Student: The target is RNA polymerase sigma factor 70 region 4 type 2 domain-containing protein, from Bacillota bacterium: MKVLKHIKKYVEGELFNYPIYKEALLQIKENTFLQQSANNLVPATKDKVPHPFLDRSTIRMEASISAIEDVLSILPEKYRRLIELRYFRSYKVGQVVDELDICVRNFFNYRDEAISFFAVRFGLI

The starting nanobody, numbered sequentially, is: QVQLQESGGGLVQAGGSLRLSCTASGRTIIDYSMGWFRQAPGKDREFVAAIFPRSDATDNAGSVKGRFTISRDNAKNTVYLQMNSLKPEDTAVYYCAADLYGMSRVSSYYDYWGQGTQVTVSS

The predicted pose of the binder on its target:
Amino acid sequence: MKVLKHIKKYVEGELFNYPIYKEALLQIKENTFLQQSANNLVPATKDKVPHPFLDRSTIRMEASISAIEDVLSILPEKYRRLIELRYFRSYKVGQVVDELDICVRNFFNYRDEAISFFAVRFGLI
Amino acid sequence: QVQLQESGGGLVQAGGSLRLSCTASGRTIIDYSMGWFRQAPGKDREFVAAIFPRSDATDNAGSVKGRFTISRDNAKNTVYLQMNSLKPEDTAVYYCAADLYGMSRVSSYYDYWGQGTQVTVSS
């Protein structure tokens, strides 16, 4: 199935953001744990309540990470390696095709097929 | 970050079984892709098996498929490699590795490594 250009761009954006989201979420989890462990006192004000904007951002990052990891767990290895190299490791297309020993045409075909799996999981198609 | 310690290596006769353990500290392994690699003398480090973050989905090298099983126990922060039907060619140092971003068969993408445990399979 052919994926619309704007859906493809959205999926690619989420894939490029995945390592950033993953690292940020781990830092948030670590900071929350350390704060709870160090803080035996209940704050007198609402200042410790996370900013609502940050809470929404955390929920969105978790949803994106979860959706991406669900798809990665069912993708065939060749598509999974392509996604990892291109989006998580930021390889250029030429580097990916050399690493995977494929041609440029197959790179784009495999990329588009993989993107359709993510688009379905994201509920975009 | 993540510190990894392998255990459970040793000498075993061909056809036997062995279970390797890899205990992590510093971070919980649920967020990581965990993998096992091995290196025989004079050879390059070889992918053995990996397990996805937050799931039980796994990937195994063809040479060990059906014989080796990777698993994890998040409560113990430990990854296991169950090795059955061992062959002399399985003799190697086995390394545990962790990668935050995905499951890869390429060792250079794993950021955290254990010190390794020797497995020797006698004929």

Tutor: All structures and binding effects here are computed by a model rather than measured.

Student: Are the binder replacements P53->E and L100->Y likely to strengthen binding?

Tutor: No, they are predicted to weaken it greatly. Originally, P53 in CDR2 rests against the target's E69, and L100 in CDR3 against its K22, E23 and L26. The variant cannot be placed reliably, so charge repulsion at 53 and crowding at 100 are only guesses. The starting design remains the template, our best so far.

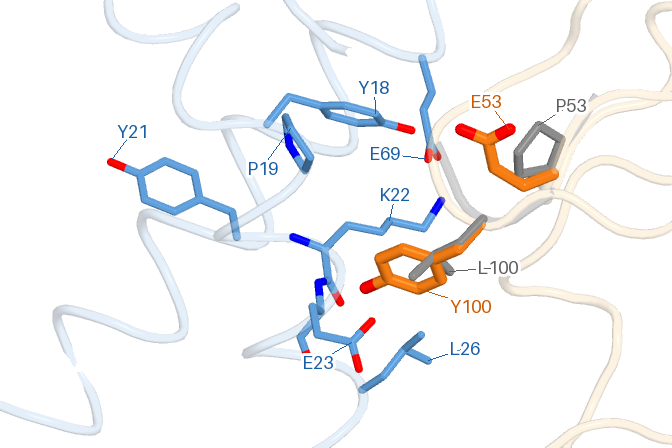
L100->Y and P53->E laid onto the earlier pose near target K22, E23, L26 and E69, with old side chains gray, new ones orange and target residues blue. In every panel, a dashed line is a polar contact in that particular model; some don't hold up in repeat predictions, and the text doesn't count them.

Student: Would L100->V with G102->Y likely compromise the binder's hold?

Tutor: Yes, the modelled hold loosens. Valine shortens the side chain facing target L26, while tyrosine adds bulk where glycine grazes target E84. The pose is again uncertain, leaving the cause open.

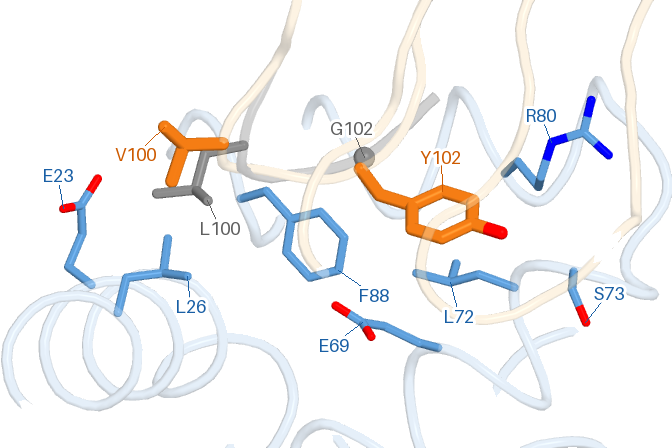
G102->Y and L100->V with target E23, L26, R80 and F88.

Student: What does F52->R do to binding?

Tutor: It is predicted to weaken it. F52 in CDR2 lies against the target's L72, S73 and R80. No dependable pose emerges for arginine, but a positive charge plausibly suits neither the greasy leucine nor the neighboring arginine.

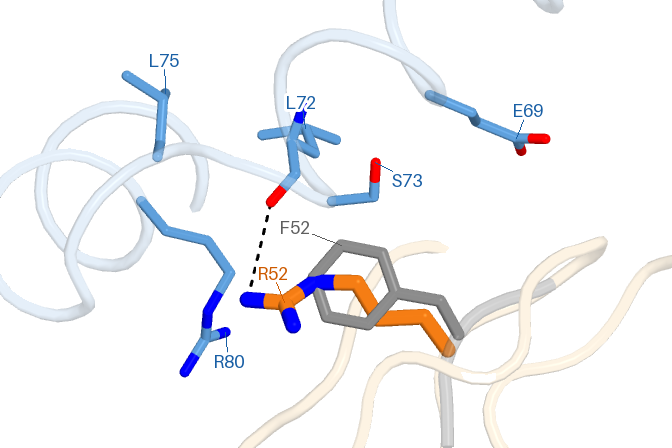
F52->R with target L72, S73 and R80.

Student: Would the binder be expected to bind better or worse after V106->R and Y109->D?

Tutor: Better, by prediction. In CDR3, V106 hardly reaches the target, whereas R106 hydrogen-bonds to its Y91 and leans on its R81 despite their like charges. Y109 contacts target L85, R89 and Y91; D109 trades that spread for a salt bridge with R89, though it nears the target's acidic E84. Either replacement could be responsible, and both enter the template.

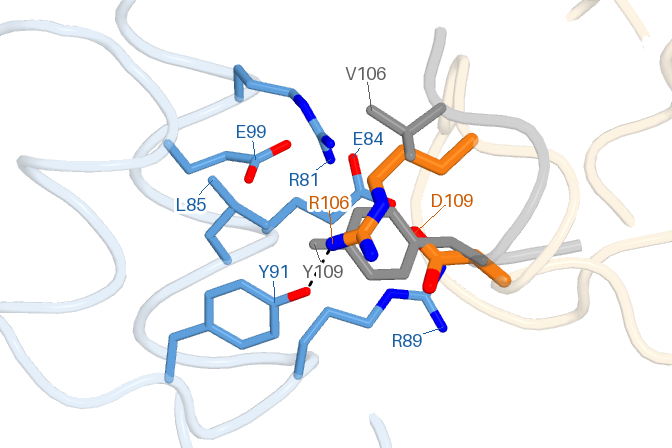
Y109->D and V106->R with target R81, E84, R89 and Y91.

Student: Are A57->R, D99->N and S108->Q tolerated without loss of predicted affinity?

Tutor: Yes, and predicted affinity even improves. R57 keeps alanine's contact with target S73 and adds a hydrogen bond to its backbone. N99 swaps a salt bridge with target R89 for a hydrogen bond, possibly also easing repulsion from target E84. Neither residue at 108 makes lasting contact. The credit cannot be divided, and all three join the template.

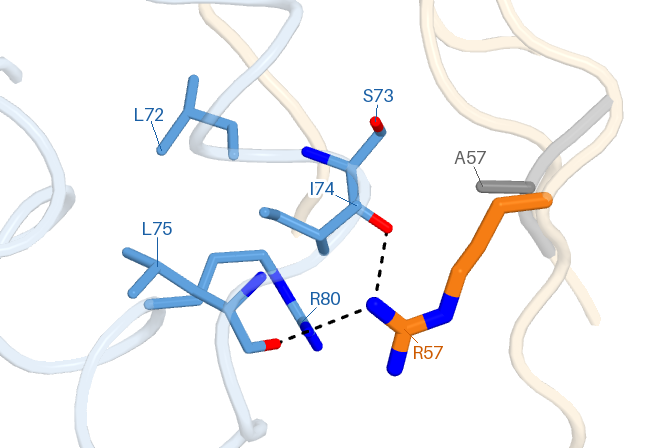
A57->R with target L72, S73 and L75.

Student: Is the D31->N variant worth synthesizing if I am going by predicted binding strength?

Tutor: No, it is predicted to bind worse. This CDR1 position keeps its backbone hydrogen bond to target K22 and its contact with L26, but neutral asparagine loses the salt bridge to K29. Binder R54 also loses its bridge to target D70. The negative charge seems useful, so D31 stays.

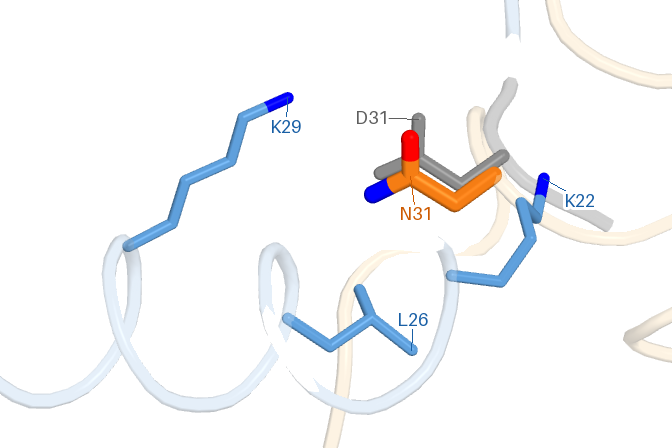
D31->N with target K22, L26 and K29.

Student: Are L100->Y, M103->E and S104->Y likely to strengthen binding?

Tutor: No, they are expected to weaken it severely. L100 normally meets target K22, E23 and L26, M103 lies along target R80, and S104 only brushes target E84. New bulk, or an acid near E84, might interfere, but the modelled placement is too doubtful to tell.

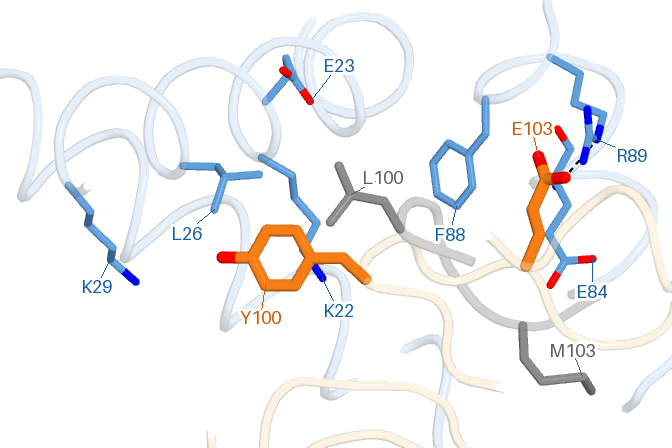
L100->Y and M103->E with target K22, E23, L26 and E84.

Student: Would Y32->E likely loosen the binder's grip?

Tutor: Yes, by a lot in the prediction. Y32 only skims target L26, and glutamate makes no stable contact, which explains little. However, binder R54 loses target S66 and D70 and ends up near the positive K22 and K29. The tyrosine may help position the neighboring loop.

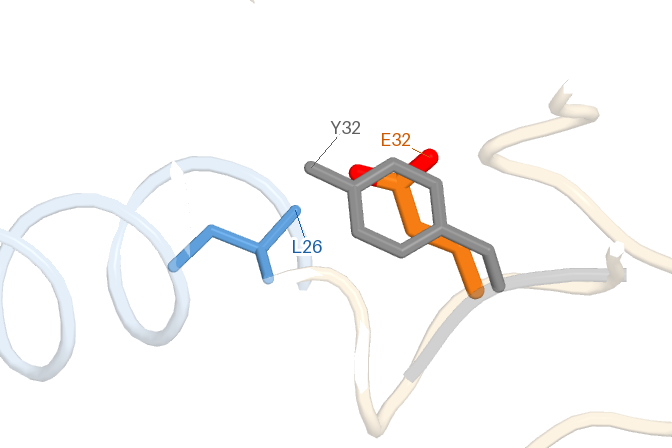
Y32->E with target L26.

Student: What does F52->M do to binding?

Tutor: It strengthens predicted binding greatly. Methionine keeps the contacts with target L72 and S73 and reaches E69 instead of R80. Binder R57 gains a hydrogen bond to the target's L72 backbone, and binder D59 settles against R80, though some contacts elsewhere go. A flexible, nonpolar chain apparently fits better than a rigid ring or a charged arginine. This becomes the template.

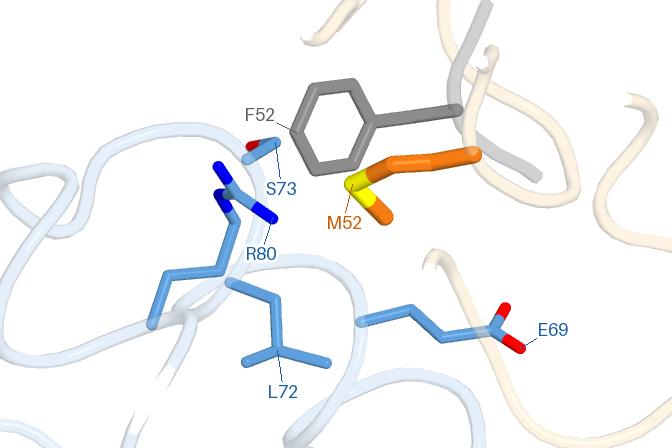
F52->M with target E69, L72, S73 and R80.

Student: Would predicted binding be better or worse after R27->L, Y101->F and M103->A?

Tutor: Much worse, the model suggests. L27 cannot keep arginine's salt bridge with target E30. F101, lacking the hydroxyl, loses the hydrogen bond to target E23 and shifts toward F88 and R89. A103 gives up methionine's side-chain contact with target R80, and its backbone bonds to R80 and E84 instead of R89. Any of these could matter.

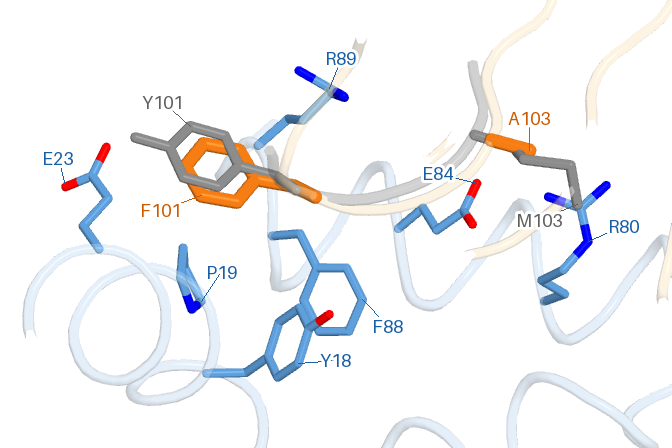
Y101->F and M103->A with target P19, E23, R80, F88 and R89.

Student: Are R57->G, D59->E and R105->Y tolerated without loss of computed affinity?

Tutor: No, predicted affinity drops. Glycine forfeits R57's hydrogen bonds to the target backbone at L72, S73 and L75. E59 keeps the salt bridge to target R80 but presses against the acidic E77. Y105 still touches target R81 but loses the bridge to E77. The missing arginines are plausible causes, though this trial isolates neither.

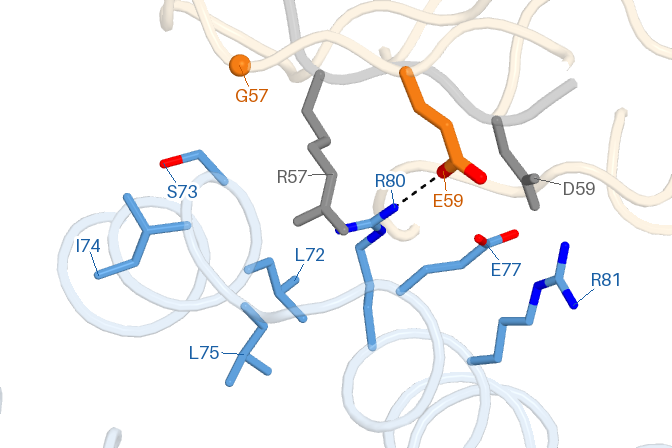
R57->G and D59->E with target L72, S73, L75, E77 and R80.

Student: Is L100->F worth synthesizing if my goal is higher predicted affinity?

Tutor: No, it is expected to bind far worse. Phenylalanine touches the same target residues, K22, E23 and L26, but binder Y101 loses E23 and the binder's M103 backbone loses R89. The ring may nudge the rest of CDR3 out of place, which would also fit the tyrosine variants.

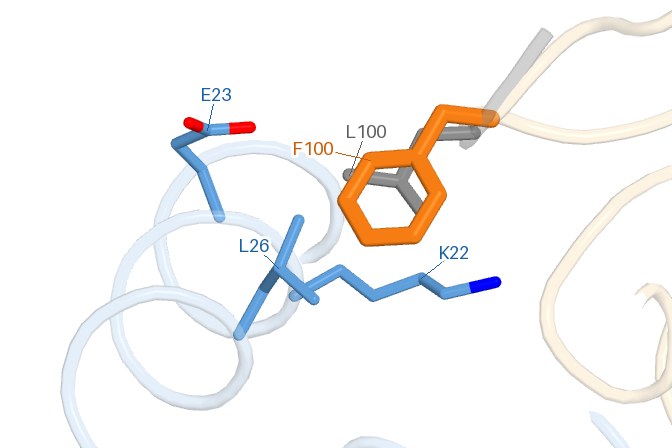
L100->F with target K22, E23 and L26.

Student: Are D59->P and Y101->F likely to strengthen binding?

Tutor: No, a large loss is expected. Proline abandons the salt bridge with target R80. F101 stays on target P19 but again loses E23, and several CDR3 backbone bonds rearrange. Both variants carrying F101 fare poorly, hinting that the hydroxyl matters, although each has other replacements.

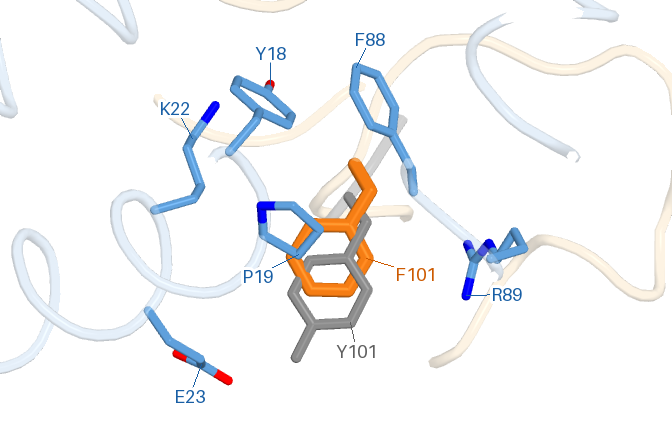
Y101->F with target P19, E23 and F88.

Student: Would P53->S, S104->T and R106->Y likely compromise the hold?

Tutor: Yes, the computed hold slips by a wide margin. S53 gains a hydrogen bond to target E69, which proline only grazes, and position 104 stays marginal. Y106 meets target R81, leaving R106's partners Y91 and E99. Losing those, or proline's stiffness, may outweigh the new bond.

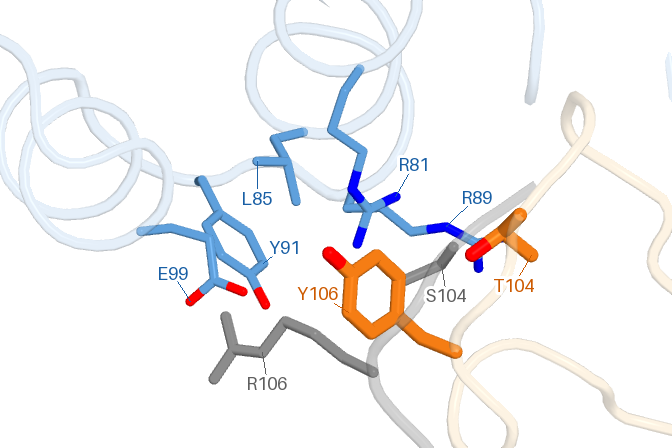
R106->Y and S104->T with target R81, Y91 and E99.

Student: What does R105->K do to binding?

Tutor: It weakens predicted binding sharply. Lysine retains the salt bridge with target E77 but no longer lies against R81, and binder M52, D59 and L100 lose contacts too. Charge alone seems insufficient; arginine's broad, flat tip may help seat the loop.

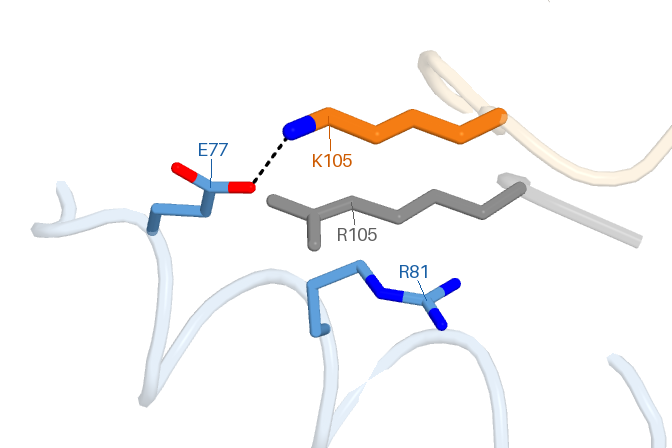
R105->K with target E77 and R81.

Student: Which design is best overall?

Tutor: The template carrying F52->M, A57->R, D99->N, V106->R, S108->Q and Y109->D. It has a confidently modelled interface and is predicted to bind far better than the start: QVQLQESGGGLVQAGGSLRLSCTASGRTIIDYSMGWFRQAPGKDREFVAAIMPRSDRTDNAGSVKGRFTISRDNAKNTVYLQMNSLKPEDTAVYYCAANLYGMSRRSQDYDYWGQGTQVTVSS

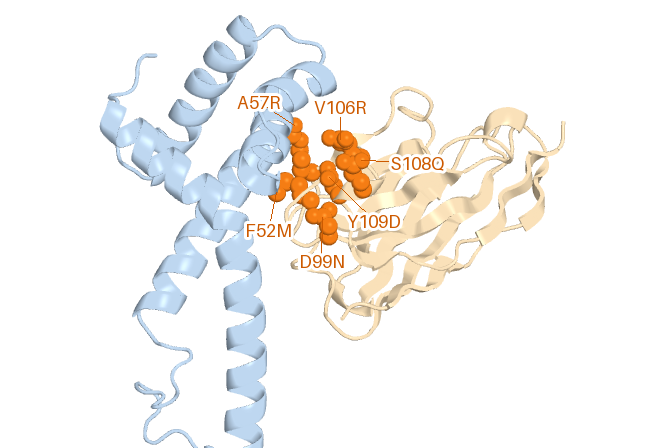
The final complex, target pale blue and binder pale orange, with side chains that differ from the start as orange spheres.

Student: So what does this target want from a binder?

Tutor: The predictions favor a flexible nonpolar side chain at binder position 52 against target L72 and S73, leucine at 100 against K22, E23 and L26, and arginine at 105 beside E77 and R81. They also favor keeping D31 and Y32. Single replacements support each of these.

Combined replacements suggest, less firmly, binder R27 for target E30, R57 for the backbone around S73, D59 and M103 for R80, Y101 for E23, N99 and D109 for R89, and R106 near Y91 and E99.

The predictions disfavor rings at 100, arginine at 52, glutamate at 32 and lysine at 105. Even replacements that preserve their own main contacts can unsettle the loops around them.